Student: The site on the cyanophage baseplate Pam3 plug gp18 domain-containing protein includes a loop glycine, a residue with no side chain to grip. How does a nanobody engage it? Here are the sequences, each numbered sequentially along its chain.

Target: MTTKTLSLPSSYSYFTFQSSLGSNAYTFSFRWLTRFSYYVVSLYDSSGTPVFQGRGLHPGMDLLSGLQLGLGRLYLVGEPATVANLGMTNVLTWEY

Starting nanobody: EVQLVESGGGLVQAGGSLRLSCVASGITLGGYQLAWYRQPPGNERDWVATIHGDITVYADSVKGRFTVSRDNAKNTLYLQMNSLEPEDTATYYCWDYRGRIWGQGTLVTVSS

Predicted starting complex, target first:
Amino acid sequence: MTTKTLSLPSSYSYFTFQSSLGSNAYTFSFRWLTRFSYYVVSLYDSSGTPVFQGRGLHPGMDLLSGLQLGLGRLYLVGEPATVANLGMTNVLTWEY
Amino acid sequence: EVQLVESGGGLVQAGGSLRLSCVASGITLGGYQLAWYRQPPGNERDWVATIHGDITVYADSVKGRFTVSRDNAKNTLYLQMNSLEPEDTATYYCWDYRGRIWGQGTLVTVSS
């Protein structure tokens, strides 16, 4: 089992970035849902095609679950995310 | 049936150490994200530390003093608490994020 961590900025209710999972680049989108008090994540491939949209970011929940992409698992590890603590007391982890 | 059982709490003087254990049954701890939380008297539960694989993350208030670890052969999660302060007084719980299960808790009292 191999792990890679992805850096996340704190203090943004919405942001995007690109990072690779394996040999392919993806665009990650994070949006804070103030009413529900958690982030949702969307992932887009290099063509801009959604891989998934609007999945909740909760510790220990695999964002790639059920998609059968062969990419492994993608989890938040640490404290439940807030705008203030994202990427500080939690870390987005890719296991492959 | 899945169960988490905490133990190792007790009364200790400030500056002392304790090692808490959380033994799981009905579930294998390896490969799962697990955490310690604590609930000070009269307050809400606060996150303390998380372990998932080789990754550990700590609350700022306990960094450098507490170490979370696990022994997969014994199906046990540990919390080594050093340099204890009166502010560490709380009931400590282990938490399994996938099973969404709390243990019963173990009380730690740190006297000044």
């Amino acid at each position: 089992m191999t792990t890679k961590t992805l850096s996340l900025p704190s203090s943004y209710s919405y942001f995007t970035f690109q990072s690779s999972l394996g040999s392919n680049a993806y665009t990650f989108s994070f949006r804070w849902l103030t009413r529900f008090s958690y982030y949702v994540v969307s992932l887009y491939d290099s063509s801009g095609t959604p891989v998934f949209q609007g999945r909740g970011l909760h510790p220990g929940m695999d964002l790639l679950s059920g998609l059968q992409l062969g990419l492994g698992r993608l989890y938040l590890v640490g404290e439940p995310a807030t705008v203030a603590n994202l990427g500080m007391t939690n870390v987005l982890t890719w296991e492959y | 049936e899945v169960q988490l059982v905490e133990s190792g709490g007790g009364l200790v003087q400030a500056g002392g150490s304790l090692r808490l254990s959380c033994v799981a049954s009905g579930i294998t701890l390896g490969g799962y994200q697990l955490a310690w939380y604590r609930q000070p008297p009269g307050n809400e539960r606060d996150w303390v530390a998380t372990i998932h694989g080789d990754i550990t993350v700590y609350a700022d208030s306990v960094k450098g003093r507490f170490t979370v670890s696990r022994d997969n052969a014994k199906n046990t999660l540990y919390l080594q608490m050093n340099s204890l302060e009166p502010e560490d007084t709380a009931t400590y719980y282990c938490w399994d994020y996938r099973g969404r299960i709390w243990g019963q808790g173990t009380l730690v009292t740190v006297s000044s």

Tutor: All structures and binding effects here are computed predictions, not experimental findings. That glycine is target G78, and binder W47, T50 and V57 lie against it. Binder Q33 hydrogen-bonds to the backbone of G78 and L76, while H52, I55 and V57 gather around target V77, and Y97 rests on target P59. Each design is compared with the reference, the best so far.

Student: Is complex formation favoured or disfavoured by Q33->S?

Tutor: Disfavoured, in the prediction. Glutamine in CDR1 touches target P59 and V77 while bonding to the backbone. Serine is probably too short to do that, though this design has no reliable placement to inspect.

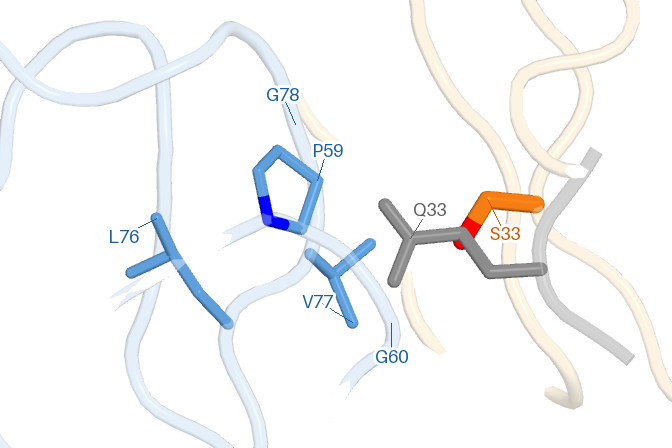
Q33->S near target P59, L76, V77 and G78, with the old side chain gray, the new one orange and target residues blue. In every panel, a dashed line is a polar contact in that particular model; the discussion ignores those that don't recur across predictions.

Student: If Q33->R + T50->Y + I55->Q were the only difference, would binding stay the same?

Tutor: No, it is expected to decrease, and the docking is again uncertain. The edits replace the backbone-bonding glutamine, put a large ring beside target G78, and make a hydrophobic contact with V77 and T93 polar. Any could contribute.

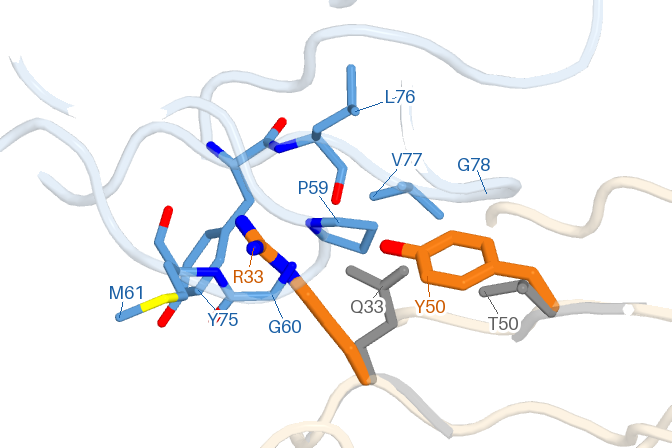
Q33->R and T50->Y laid onto the reference pose, near target P59, L76, V77 and G78.

Student: Does T50->S + G53->N + R98->G make a better or a worse binder?

Tutor: A far better one, as modelled, and it becomes the reference. In CDR2, S50 stays against target G78. Where G53 had no steady contact, asparagine touches target M1 and hydrogen-bonds to Y75 and E95. Binder H52 gains target G60, I55 loses T93, and position 98 has no steady contact either way. The new bonds are an attractive explanation, but the edits share the credit.

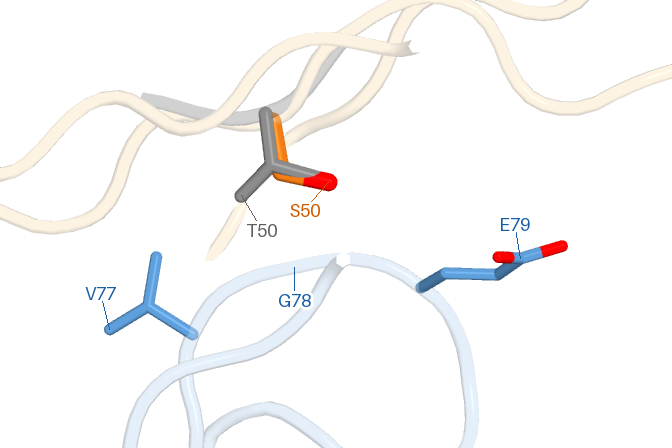
T50->S beside target V77, G78 and E79.

Student: Does the Y32->N variant bind more tightly than the reference?

Tutor: Yes, it is predicted to, and the edit is carried forward. Neither residue at this CDR1 position touches the target steadily, so the contacts don't explain the gain.

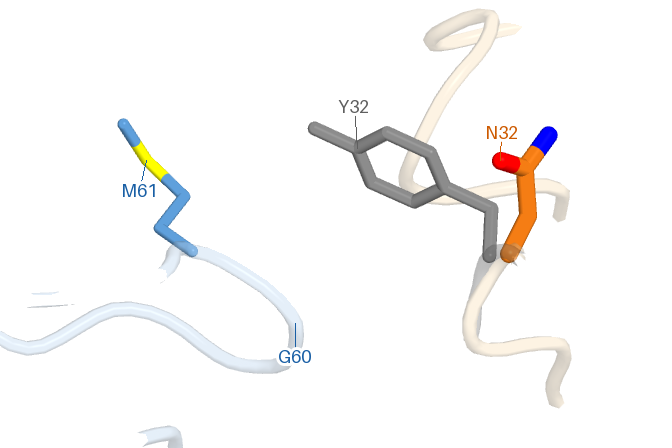
Y32->N with target G60 and M61.

Student: Is I55->L + V57->A + Y97->V bad news for binding?

Tutor: Yes, predicted binding suffers badly. Leucine keeps target V77 and adds T93, but A57 loses V77 and only grazes G78 and T89. In CDR3, V97 just brushes P59 and G60, where tyrosine lay against P59. Binder N53 also loses its bond to Y75. The smaller side chains probably leave the surface poorly covered.

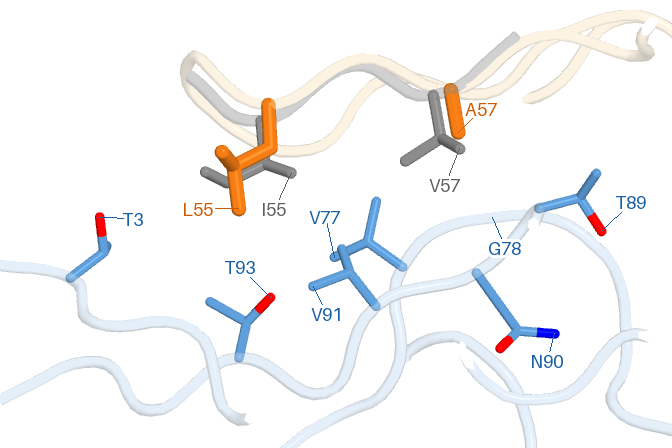
I55->L and V57->A near target V77, G78, T89 and T93.

Student: Is N32->R + S50->T + G98->R favourable or unfavourable?

Tutor: Strongly unfavourable, by the prediction. In the current reference, S50 hydrogen-bonds to the backbone of target G78; threonine keeps the contact without the bond. Binder N53 loses its bond to Y75, while I55 gains T93. Neither arginine makes a steady contact, although indirect effects remain possible.

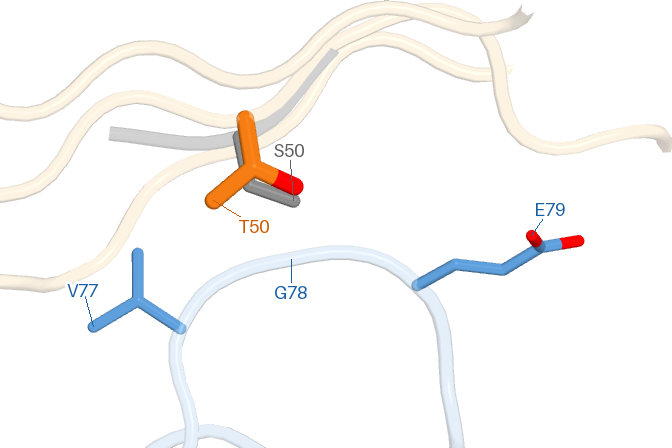
S50->T beside target V77, G78 and E79.

Student: Does G30->E + T56->I + Y97->W favour or disfavour the complex?

Tutor: It favours the modelled complex, and all three edits enter the reference. Tyrosine touched target P59, whereas tryptophan reaches both P59 and P80. Proline rings sit well against aromatic faces, so the broader ring plausibly helps. Positions 30 and 56 have no steady contacts before or after, but their share isn't separated out.

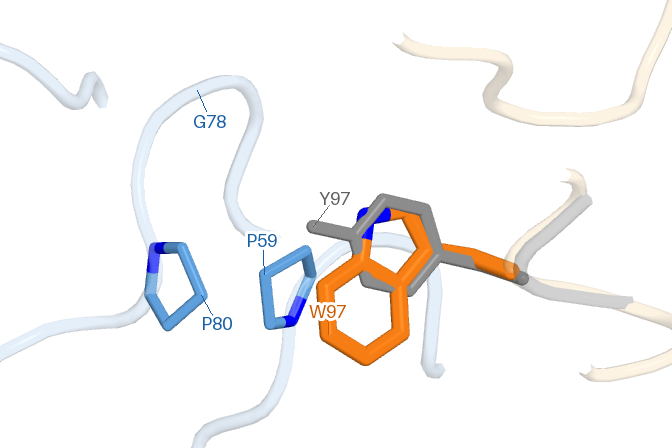
Y97->W near target P59, G78 and P80.

Student: With N53->D as the only difference, would binding remain the same?

Tutor: No, it is expected to fall sharply. Aspartate forms a salt bridge with target R73, but gives up the M1 contact and the bonds to Y75 and E95, and puts negative charge near E95. Asparagine's amide can donate hydrogen bonds, which a carboxylate cannot. That loss and the repulsion seem to outweigh the salt bridge.

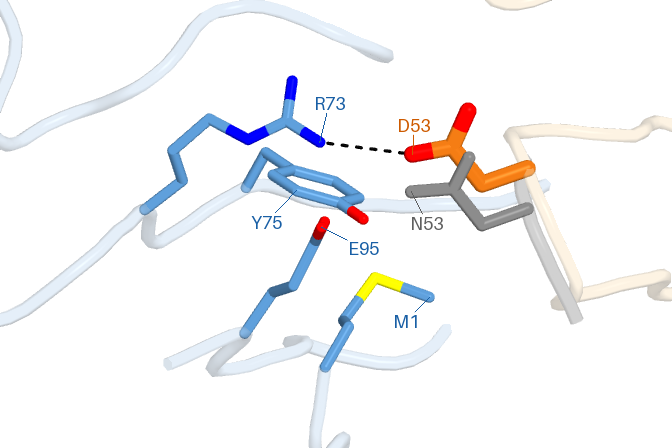
N53->D among target M1, R73, Y75 and E95.

Student: Would you judge V57->I a better or a worse binder?

Tutor: A far worse one, in the prediction. Valine in CDR2 fits against target V77, G78 and T89. Isoleucine keeps V77 and T89, but trades G78 for N90. The chemistry is similar, so the extra carbon probably disturbs a close fit.

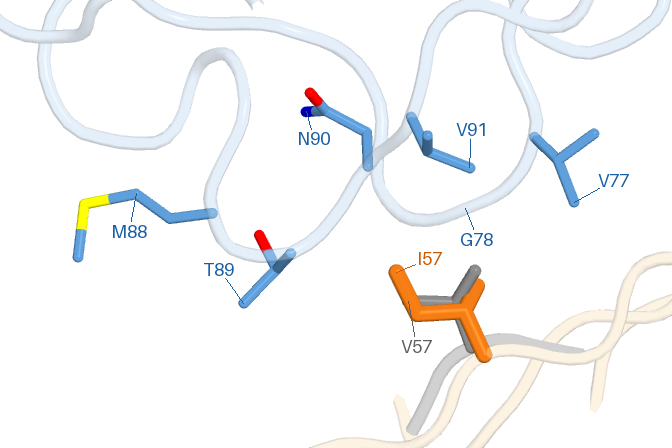
V57->I near target V77, G78, T89 and N90.

Student: Does S50->T + N53->G + W97->Y bind more tightly than the reference?

Tutor: No, computed binding is much weaker. These edits restore starting residues: T50 lacks the bond to target G78, G53 abandons M1, Y75 and E95, and Y97 keeps P59 without P80. Binder I55 regains T93, evidently too little to compensate.

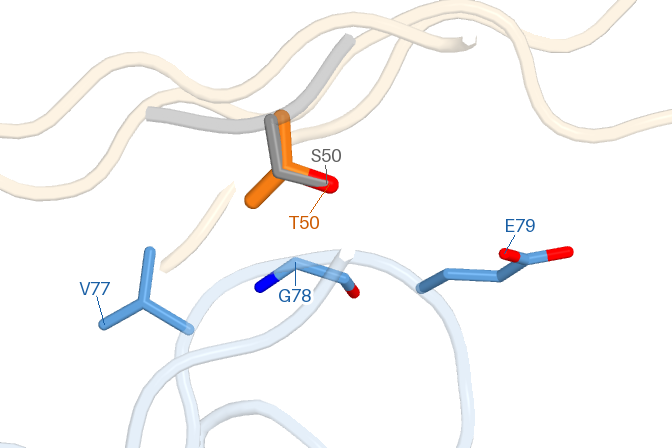
S50->T with target V77, G78 and E79.

Student: Does Q33->R + V57->D + W97->Y spell trouble?

Tutor: Yes, predicted binding drops steeply, with no dependable pose. Charged residues replace both the glutamine that bonds to the target backbone and the valine against target V77, while the ring over the prolines shrinks. Burying unpartnered charges is costly, which may be part of the reason.

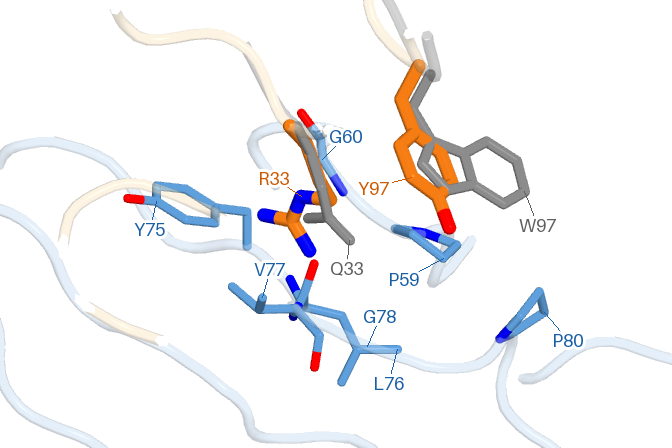
Q33->R and W97->Y laid onto the reference pose, near target P59, L76, G78 and P80.

Student: Is Q33->R + N53->T + I55->R favourable or unfavourable?

Tutor: Very unfavourable, as modelled, and the binder's position is unresolved. The amides that bond to target L76, G78, Y75 and E95 are gone, and arginine replaces a hydrophobic neighbour of V77. I can't assign the loss to one edit.

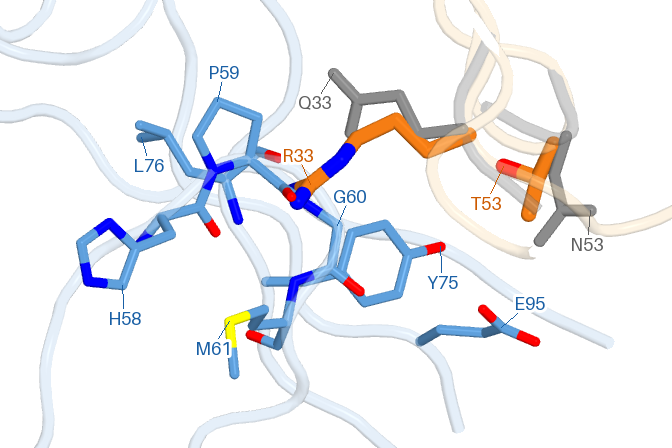
Q33->R and N53->T laid onto the reference pose, near target P59, Y75, L76 and E95.

Student: Is complex formation favoured by I55->L + V57->L + W97->Y?

Tutor: No, it is predicted to be heavily disfavoured. Both leucines keep target V77 and reach V91, but L57 leaves G78 and T89 and picks up N90, and Y97 misses P80. Binder W47 gains P80 and H52 bonds to Y75, yet Q33 loses P59 and G60, and S50 loses its G78 bond. The binder appears to shift into a less suitable fit.

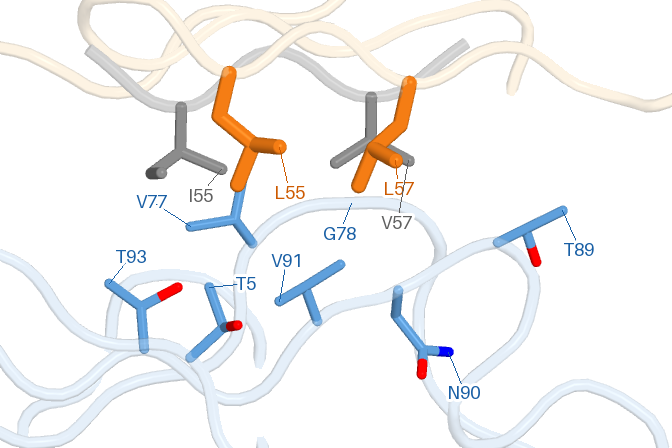
V57->L and I55->L near target V77, G78, T89, N90 and V91.

Student: Would binding be unchanged by S50->N + I55->N + W97->F?

Tutor: No, a large decrease is expected, and no trustworthy arrangement emerges. Asparagine may crowd target G78, where serine fits, and is a polar substitute for isoleucine against V77. Phenylalanine offers the prolines a smaller face. These are inferences from the reference contacts alone.

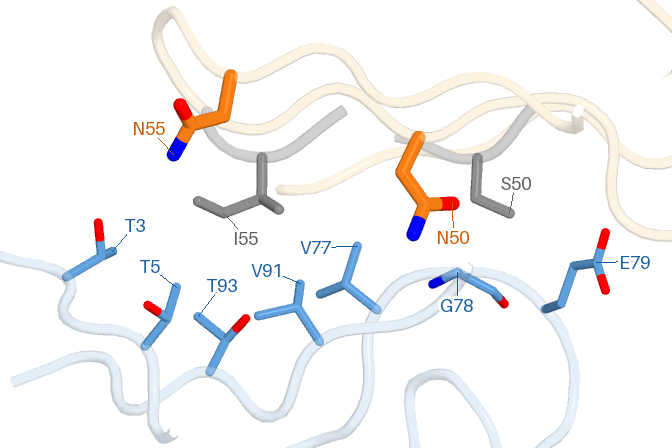
S50->N and I55->N near target V77, G78, V91 and T93.

Student: Does Q33->A + S50->T + W97->Y give a better or a worse binder?

Tutor: A far worse one, computationally, with its docking in doubt. Alanine cannot supply glutamine's side-chain bonds to target L76 and G78. The other two edits previously came with loss of the serine's G78 bond and the P80 contact, so the losses may compound.

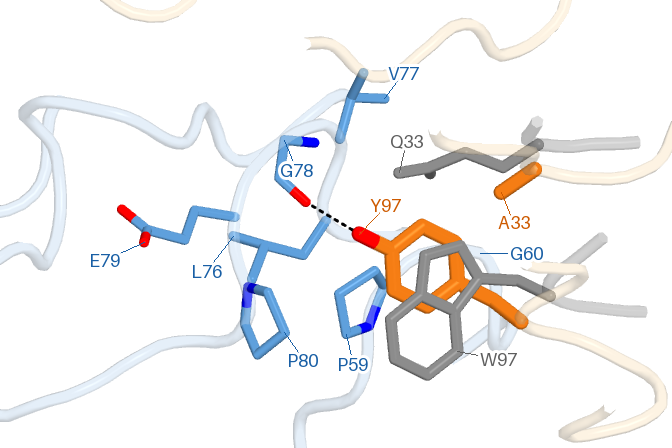
Q33->A and W97->Y near target P59, L76, G78 and P80.

Student: Does S50->N + V57->M + W97->I tighten binding?

Tutor: No, predicted binding is far weaker, and the model cannot settle on a placement. Both S50 and V57 sit against target G78 in the reference, so enlarging them may crowd that loop. Isoleucine also removes the aromatic face from P59 and P80.

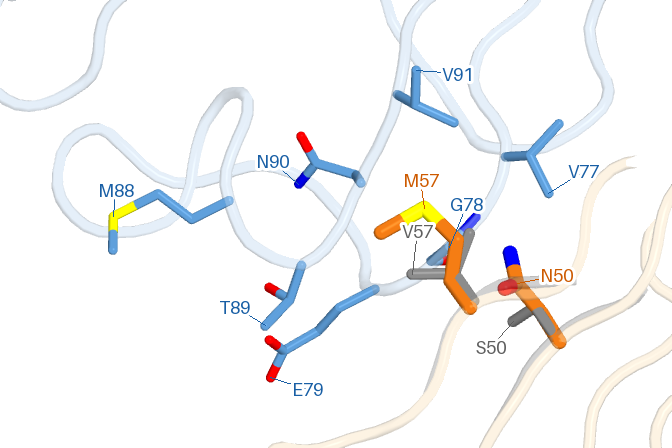
V57->M and S50->N laid onto the reference pose, near target V77, G78 and T89.

Student: Is H52->Q + N53->Q + I55->L bad news?

Tutor: Yes, modelled binding suffers greatly, and the new contacts can't be read reliably. The histidine ring that lies against target Y75 and V77 is lost, the amide at 53 moves outward by a carbon, and the side chain at 55 branches differently. This stretch of CDR2 seems to need the right shape as well as the right polarity.

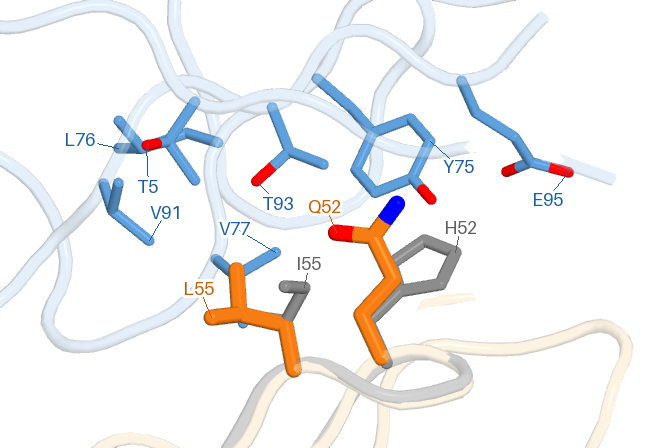
I55->L and H52->Q laid onto the reference pose, near target Y75, V77 and E95.

Student: Is S50->T alone favourable or unfavourable?

Tutor: Strongly unfavourable, in the prediction. Threonine still touches target G78, but the backbone bond disappears, as does the bond from binder N53 to target Y75. The added methyl probably nudges CDR2 out of position. This isolates a cost that could also account for much of the decline in earlier designs with this edit.

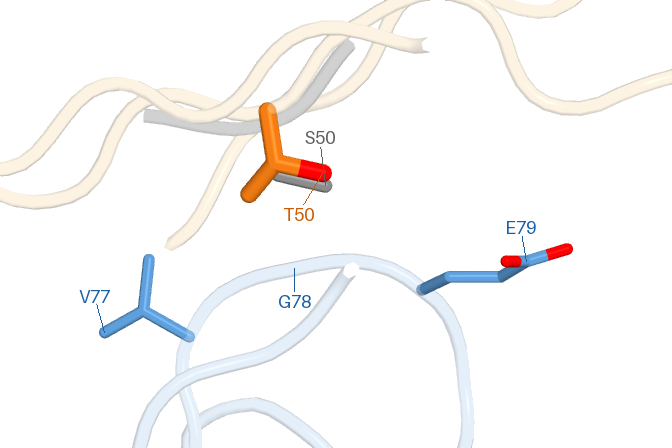
S50->T next to target V77, G78 and E79.

Student: Which design comes out best overall?

Tutor: The reference carrying G30->E + Y32->N + T50->S + G53->N + T56->I + Y97->W + R98->G. It is predicted to bind far better than the start, with a confidently modelled interface.

Final nanobody: EVQLVESGGGLVQAGGSLRLSCVASGITLEGNQLAWYRQPPGNERDWVASIHNDIIVYADSVKGRFTVSRDNAKNTLYLQMNSLEPEDTATYYCWDWGGRIWGQGTLVTVSS

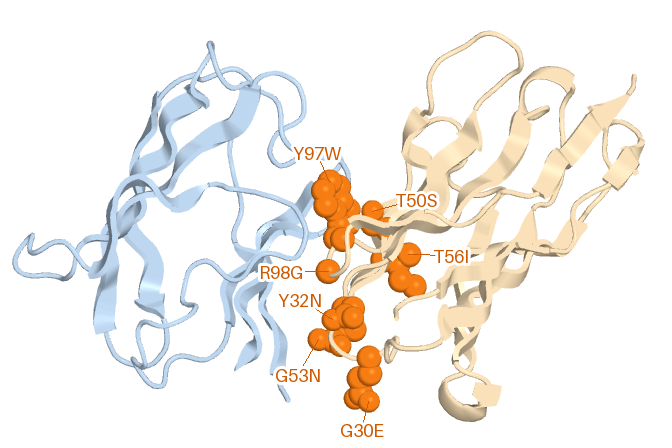
The whole final complex, with the target pale blue, the binder pale orange and side chains that differ from the start as orange spheres.

Student: So what does this target want from a binder?

Tutor: The predictions favor a close fit around target V77 and G78. Binder Q33 and S50 bond to the exposed backbone, and V57 supplies a compact hydrophobic contact. Every design that replaces Q33 loses a dependable pose, and even one extra carbon at 50 or 57 is costly. Binder H52 and I55 cover V77, though they are only edited alongside other positions, and framework W47, never edited, lies against G78, E79 and T89.

At the edges, the predictions favor a neutral amide at binder 53 for target Y75 and E95 and, less certainly, tryptophan at 97 across P59 and P80. Asparagine at 32 helps for reasons the contacts don't reveal. Avoid shortening Q33, adding bulk beside target G78, or placing negative charge next to E95, even when it buys a salt bridge.